A proline in a surface loop, flanked by a histidine and an aspartate, sits at the heart of this site on a Ryr domain-containing protein from Maricaulaceae (Ryr stands for ryanodine receptor).

Target sequence: MRGQKIWRRSKLTEPGIDQNRLLLIAHVCHEAMRAYRAALGEDELPPWDEAEPWQVESTLAAVRFRMAHPDAPPGVQHEQWMEEKRASGWRHGAVRDNARKMHPMMMPFNDLPDTEKRKDVLIQKVVDAFLEDV

Starting nanobody: QVQLVESGGGLVQAGGSLRLSCAASGRTSDIARMGWFRQAPGKERDIVAAIYWKDDFKYYADSVKGRFTISRDNAKNTVYLQMNSLKPEDTAVYYCNAKSLLYPTGKYRSSWGQGTQVTVSS

Predicted starting complex, target first:
């Protein structure tokens, strides 16, 4: 005979936007990336409804970052990611190695392959399209 | 509904310094970013520096890195641009901009100041 807790939607964690709209933007970003990776012949992402929790959180983090950094040049998000990784001991390595903290994209944004740059730009363009006042 | 008032422009010799100020008033709680843009005659308006409200991240155009510093005074809703080692190519009208992210729509809204002239003589 114990009551159960019901999460209240009013306790959203991100001020300044409705949680349902944030999730909508993240959903569109995920599916756009999924389609782009498929067009490139890369490994398939699962559909949004089947994405792993870490994939959902990664997409939400990217959306939140762009929302908080309007008009920032395309590479700002990548450079901030690198700075966080570097502070945690990560460095460049040709193959991702979590145990050795090596990542192939630990390089300046302008040195990234164009396909990798376009992935960041894709997310930024989707977010901007939802948020621009027209 | 953010009003911006710039001050601090003027004429200065190359190598000199100026400090621009931009005071924001009105609906300032939604501001996501304040920044400085500049426009020289016949050129497009370009970003110079920005400060992002949520994490205090600061962005500088390559042409001003190491010479210009953006900062803010939260109590006064004011941003500053300290411009050191000024060059003739820094001559432009400098505009303050505030970009707000409006709740609950999640839409951006820009507000612009009137601009302040900075002239750097050789």
């Amino acid at each position: 005979m114990r009551g159960q807790k019901i999460w209240r939607r009013s306790k959203l964690t991100e001020p300044g936007i409705d949680q349902n709209r944030l999730l909508l933007i993240a959903h569109v970003c995920h599916e756009a990336m999924r389609a782009y990776r498929a067009a490139l012949g890369e490994d398939e992402l699962p559909p949004w409804d089947e994405a792993e929790p870490w994939q959902v959180e990664s997409t939400l983090a990217a959306v939140r970052f762009r929302m908080a950094h309007p008009d920032a040049p395309p590479g700002v998000q990548h450079e901030q990611w690198m700075e966080e990784k570097r502070a945690s001991g990560w460095r460049h390595g040709a193959v991702r190695d979590n145990a050795r903290k090596m990542h192939p994209m630990m390089m300046p944004f302008n040195d990234l392959p164009d396909t990798e740059k376009r992935k960041d730009v894709l997310i930024q363009k989707v977010v901007d399209a939802f948020l621009e006042d027209v | 509904q953010v009003q911006l008032v710039e001050s601090g422009g003027g004429l200065v010799q190359a190598g000199g310094s100026l400090r621009l100020s931009c005071a924001a008033s009105g609906r300032t709680s939604d501001i996501a970013r304040m920044g400085w843009f500049r426009q020289a005659p016949g050129k497009e308006r370009d970003i110079v520096a920005a400060i992002y409200w949520k994490d205090d991240f600061k962005y500088y155009a390559d042409s001003v890195k190491g010479r210009f510093t953006i900062s803010r005074d939260n109590a006064k809703n004011t941003v500053y641009l300290q411009m050191n080692s000024l060059k003739p190519e820094d001559t432009a009208v400098y505009y303050c901009n505030a970009k707000s992210l409006l709740y609950p729509t999640g839409k951006y809204r820009s507000s612009w100041g009137q601009g302040t002239q900075v002239t750097v003589s050789s």

Numbering runs sequentially along each chain and follows no antibody scheme. Every structure and binding effect described here is computed, not measured. Each round changes the working design, the best nanobody so far, and is compared with it.

## Round 1

Do Tyr103→Trp and Tyr108→Gln together strengthen or weaken the nanobody's grip?

Prediction: They weaken it.

In the binder's CDR3, Tyr108 lies against target Met67, Pro70, Leu131 and Glu132 and hydrogen-bonds to the backbone of Arg66 and Met67. Gln108 shifts toward target Asp133, abandoning Arg66, Met67 and Pro70. Trp103 keeps target Ile17 and trades Gly16 for Met67. Losing the ring at 108 is a plausible cause, though the two changes are not separated.

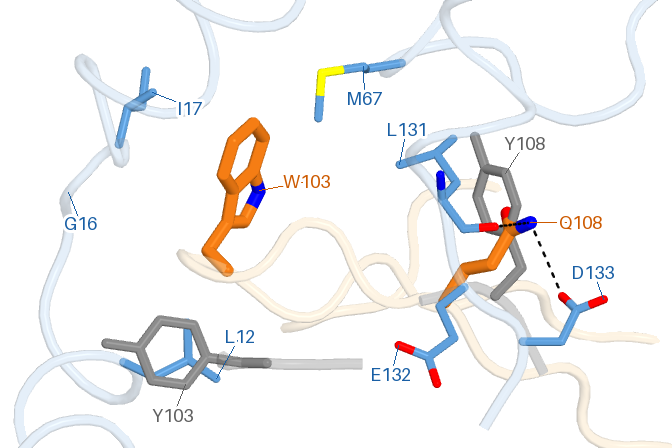
Tyr108→Gln and Tyr103→Trp near target Ile17, Met67, Leu131 and Asp133, with old side chains gray, new ones orange and target residues blue. Dashes in these pictures mark polar contacts in a single prediction; some don't hold up in repeat predictions, and the text doesn't count them.

## Round 2

Are Asp55→Asn and Leu102→Val likely to strengthen binding?

Prediction: No, they are probably neutral.

In CDR2, Asn55 keeps the hydrogen bond that Asp55 makes to target His69, suggesting that this bond needs no negative charge. Leu102 only grazes target Gly16, so little is lost when Val102 makes no lasting contact. The starting design stays.

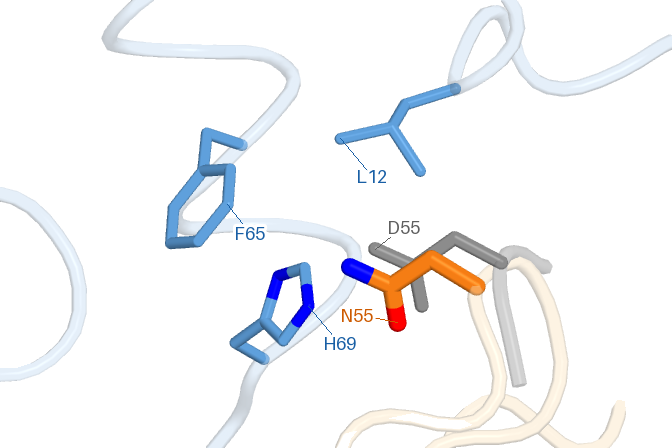
Asp55→Asn beside target Phe65 and His69.

## Round 3

Which binds more tightly, the working design or a variant with Tyr52→Gln and Leu101→Val?

Prediction: The working design, by a wide margin.

The variant has no reliable modelled placement. Binder Tyr52 normally rests on target His69 and Pro70 and hydrogen-bonds to the Pro70 backbone, while Leu101 touches target Met67 and Leu131. Glutamine lacks the flat ring and valine is shorter, so both patches may suffer.

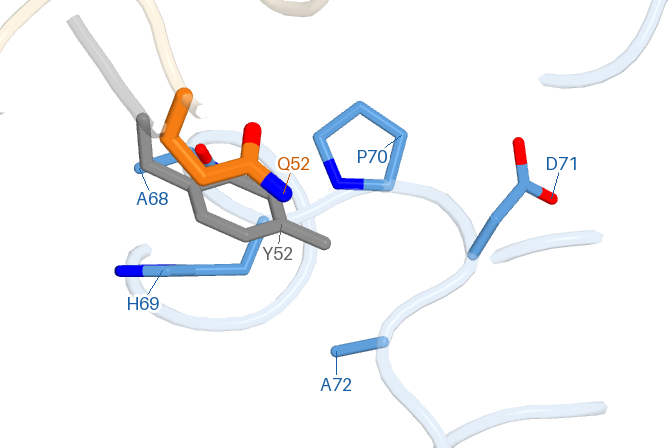
Tyr52→Gln beside target His69, Pro70 and Ala72.

## Round 4

Could Arg33→Tyr with Tyr108→Val boost binding?

Prediction: No, binding likely drops sharply.

No convincing complex emerges. Arg33, in the binder's CDR1, forms a salt bridge with target Asp71 that tyrosine cannot make. Valine at 108 has neither the ring nor the hydroxyl that tyrosine presents to the target around Met67. Either loss could be responsible.

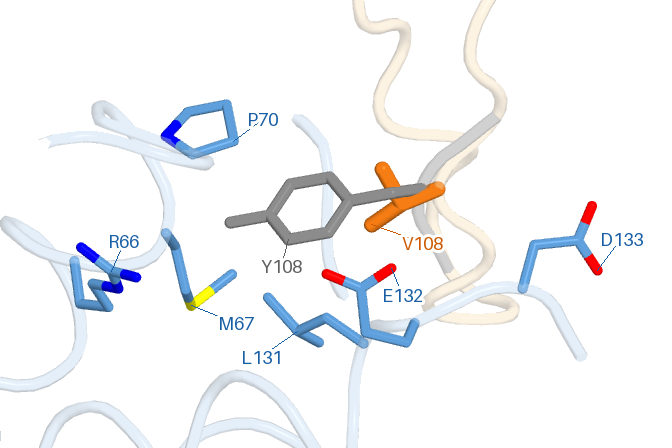
Tyr108→Val, overlaid on the earlier pose, near target Met67, Pro70 and Leu131.

## Round 5

Is the variant with Arg33→Trp and Lys107→Ile an improvement?

Prediction: No, it is a large step backward.

Its position on the target is uncertain. Isoleucine would remove the like-charge pairing of binder Lys107 with target Arg21, but its side chain cannot hydrogen-bond to the target's Phe130 backbone as lysine's can. Tryptophan, meanwhile, offers no charge to target Asp71.

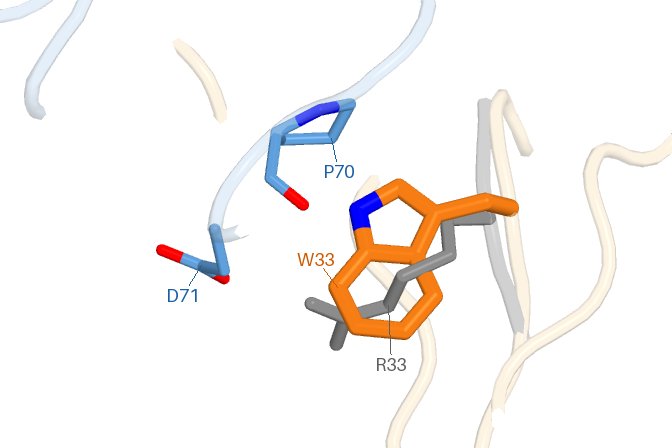
Arg33→Trp, overlaid on the earlier pose, beside target Pro70 and Asp71.

## Round 6

How does a variant with Tyr52→Arg and Tyr59→Leu bind, compared with the working design?

Prediction: Much more weakly.

The modelling settles on no dependable arrangement. Both CDR2 tyrosines lie against target prolines, Tyr52 on Pro70 and Tyr59 on Pro73. Aromatic faces suit proline rings, and this pair of changes removes both.

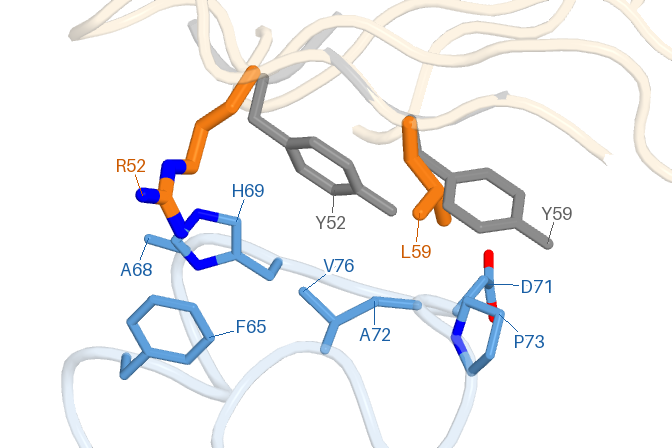
Tyr52→Arg and Tyr59→Leu, overlaid on the earlier pose, near target His69, Ala72 and Pro73.

## Round 7

Do Trp53→Val and Lys54→Glu tighten or loosen the grip?

Prediction: They tighten it.

Neither residue at 53 holds a steady target contact, and Glu54 stays against target Ala68 while giving up the lysine's salt bridge to Glu14. Nearby, binder Tyr52 gains target Ala72 and Asp55 gains a hydrogen bond to Gln80, although Phe57 and Lys107 lose contacts. CDR2 may sit more comfortably, but the contacts do not clearly explain the gain. Both changes join the working design.

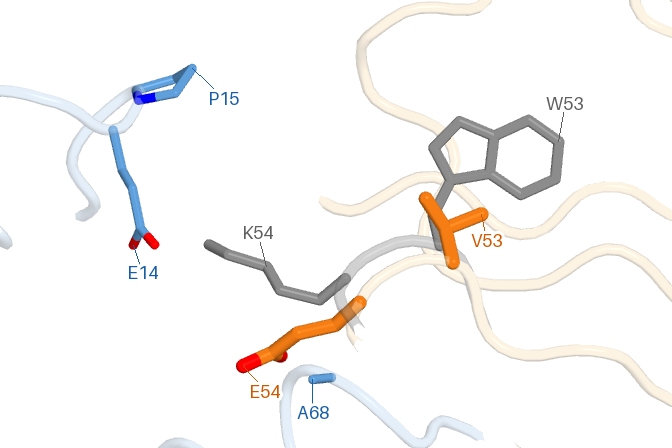
Lys54→Glu and Trp53→Val near target Glu14 and Ala68.

## Round 8

Is binding likely to improve with Arg33→Ser and Tyr103→Leu?

Prediction: No, it probably weakens.

Ser33 still touches target Pro70 but loses the salt bridge to Asp71, and the recently gained contacts with target Ala72 and Gln80 disappear. Leu103 keeps target Gly16 and adds Ile17, so the missing charge at 33 looks the likelier cause.

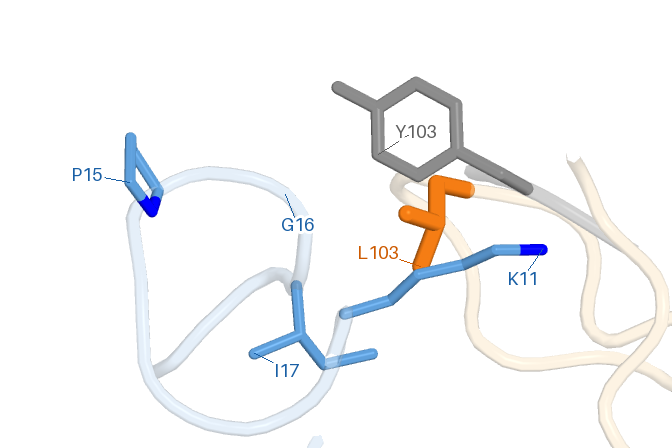
Tyr103→Leu beside target Gly16 and Ile17.

## Round 9

Which holds the target better, a variant with Tyr52→Leu and Asp55→Lys or the working design?

Prediction: The working design, by far.

The variant finds no trustworthy binding position. Leucine cannot reproduce the hydrogen bonds from binder Tyr52 to the backbone of target Pro70 and Ala72. The long, positive lysine may also fit poorly where Asp55 bonds to target His69 and Gln80.

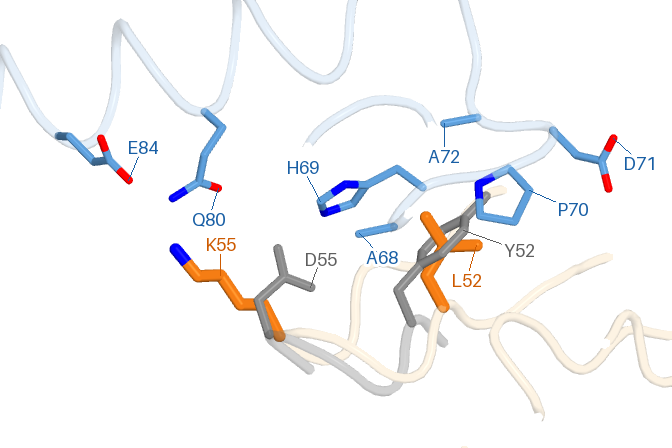
Tyr52→Leu and Asp55→Lys near target His69, Pro70, Ala72 and Gln80.

## Round 10

Could Leu101→Val and Tyr103→Leu raise affinity?

Prediction: No, they likely lower it.

Leu101 presses against target Met67, which the shorter Val101 only brushes, and binder Tyr108 loses its hydrogen bond to that residue's backbone. Leu103 moves from target Gly16 to Ile17. A looser hold around Met67 may explain the decline.

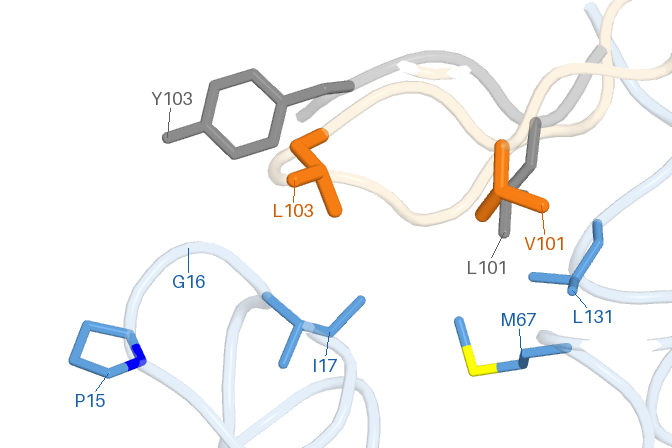
Tyr103→Leu and Leu101→Val near target Gly16, Ile17 and Met67.

## Round 11

Do Gly106→Leu and Tyr108→Trp improve on the working design?

Prediction: Yes, they are an improvement.

Gly106 has no side chain and hardly meets the target, whereas Leu106 nestles against target Ile17, Arg21, Leu22 and Met67. Trp108 keeps the tyrosine's packing and extends it to target Arg66 and Asp128, retaining the hydrogen bond to the Met67 backbone but losing the one to Arg66. Together they probably cover this largely hydrophobic patch more fully. Both are carried forward.

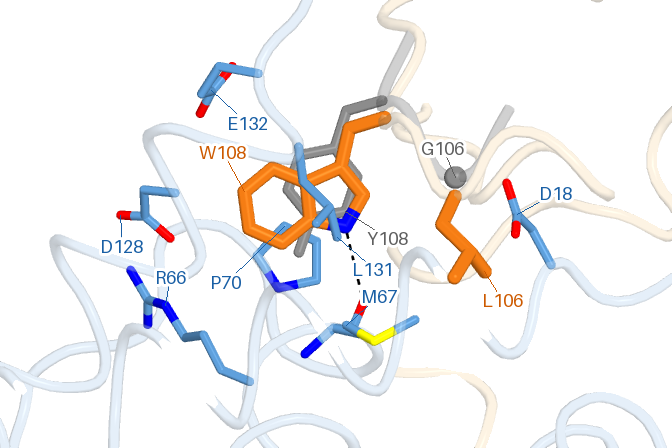
Tyr108→Trp and Gly106→Leu near target Met67, Pro70, Asp128 and Leu131.

## Round 12

How does binding compare after Lys99→Trp and Lys107→Tyr?

Prediction: It is far weaker.

In the working design, Lys99 forms salt bridges with target Asp71 and Glu132, and Lys107 hydrogen-bonds to the backbone of target Phe130 and Glu132. The variant sits differently, with Trp99 on target His92, Met106, Met107 and Pro108, and Tyr107 skimming Val76 and Glu79. Two bulky, neutral rings apparently cannot preserve the original fit.

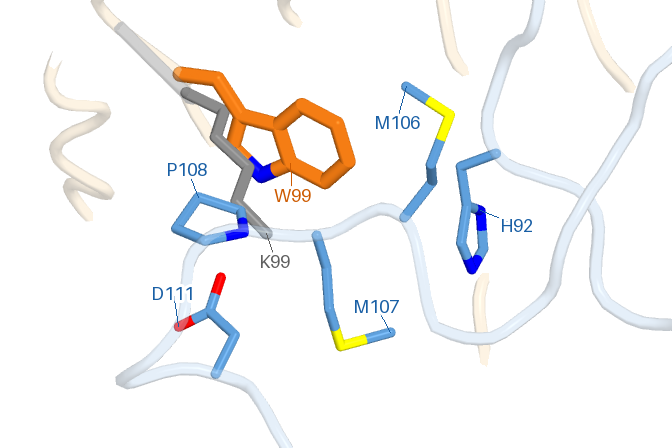
Lys99→Trp, with the old binder overlaid on the new pose, near target His92, Met106, Met107 and Pro108.

## Round 13

Do Tyr52→His and Lys107→Tyr strengthen or weaken the hold?

Prediction: They weaken it greatly.

No credible pose results. Histidine keeps a ring at 52 but may be too short to bond to the backbone of target Pro70 and Ala72. Tyr107 again displaces the lysine that bonds to target Phe130 and Glu132, so histidine cannot be judged alone.

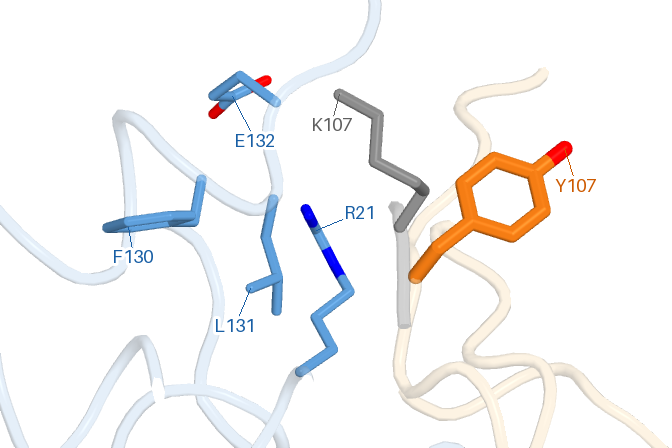
Lys107→Tyr, overlaid on the earlier pose, near target Arg21, Phe130 and Glu132.

## Round 14

Are Asp55→Thr and Tyr103→Arg likely to strengthen binding?

Prediction: Yes, that is likely.

Thr55 retains the hydrogen bond to target His69 and adds packing against Phe65, His69 and Gln80, plausibly helped by its methyl group. Arg103 stays on target Ile17 and hydrogen-bonds to the backbone of Lys11, which Tyr103 merely leans on. These gains seem to outweigh a lost salt bridge between binder Asp30 and target Lys11. Both changes are kept.

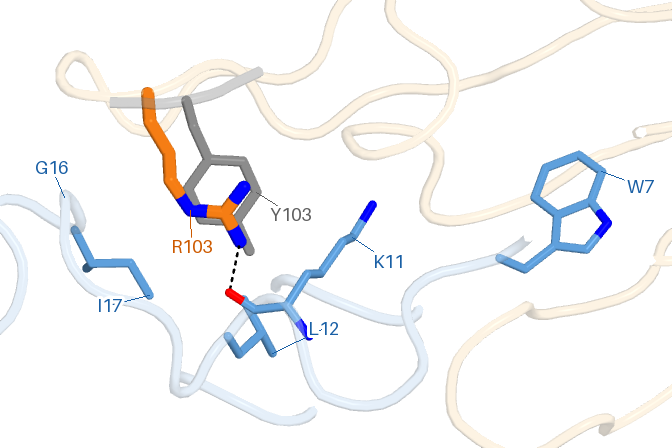
Tyr103→Arg near target Lys11 and Ile17.

## Round 15

Which binds more tightly, the working design or a variant with Arg33→Lys and Lys99→Asp?

Prediction: The working design, by a large margin.

Lys33 preserves the salt bridge to target Asp71. Asp99 still touches target Pro70, but it replaces the other salt bridge to Asp71 with two negative charges side by side. That repulsion is the more probable cause.

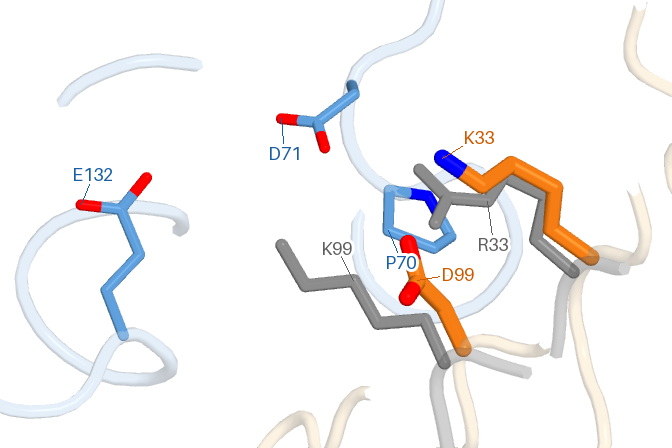
Lys99→Asp and Arg33→Lys near target Pro70, Asp71 and Glu132.

## What the predictions favor

The best design overall comes from round 14 and carries Trp53→Val, Lys54→Glu, Asp55→Thr, Tyr103→Arg, Gly106→Leu and Tyr108→Trp. It is predicted to bind far better than the starting nanobody, with a confidently modelled interface.

Final nanobody: QVQLVESGGGLVQAGGSLRLSCAASGRTSDIARMGWFRQAPGKERDIVAAIYVETDFKYYADSVKGRFTISRDNAKNTVYLQMNSLKPEDTAVYYCNAKSLLRPTLKWRSSWGQGTQVTVSS

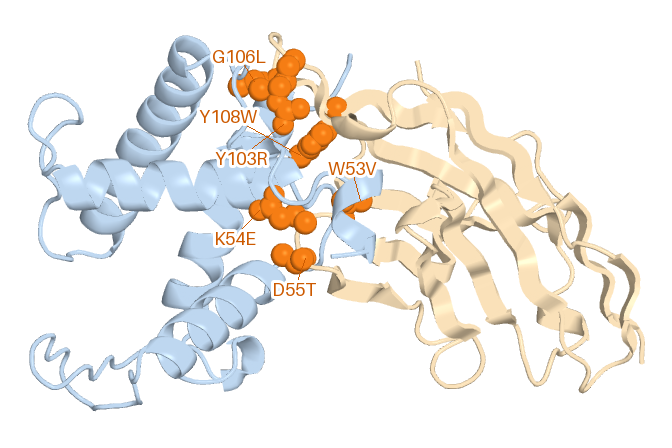
The whole final complex, with the target pale blue, the binder pale orange and side chains that differ from the start as orange spheres.

Because every change comes paired with another, preferences at single positions are inferences. Around the target's Pro70 loop, the predictions favor binder Tyr52 for packing and backbone hydrogen bonds, and positive charges at 33 and 99 facing target Asp71. A small polar residue such as Thr55 suits target His69. Binder Val53 and Glu54 are favored as a pair, for less clear reasons.

Around target Met67 and Leu131, the predictions favor ample hydrophobic side chains in CDR3: Leu101, Leu106 and Trp108. At the edges, binder Arg103 and Lys107 reach the target backbone at Lys11 and Phe130.

They argue against replacing binder Tyr52 or Lys107, shrinking the side chains at 101 or 108, removing the positive charge at 33 or 99 and, especially, placing an acidic residue beside target Asp71.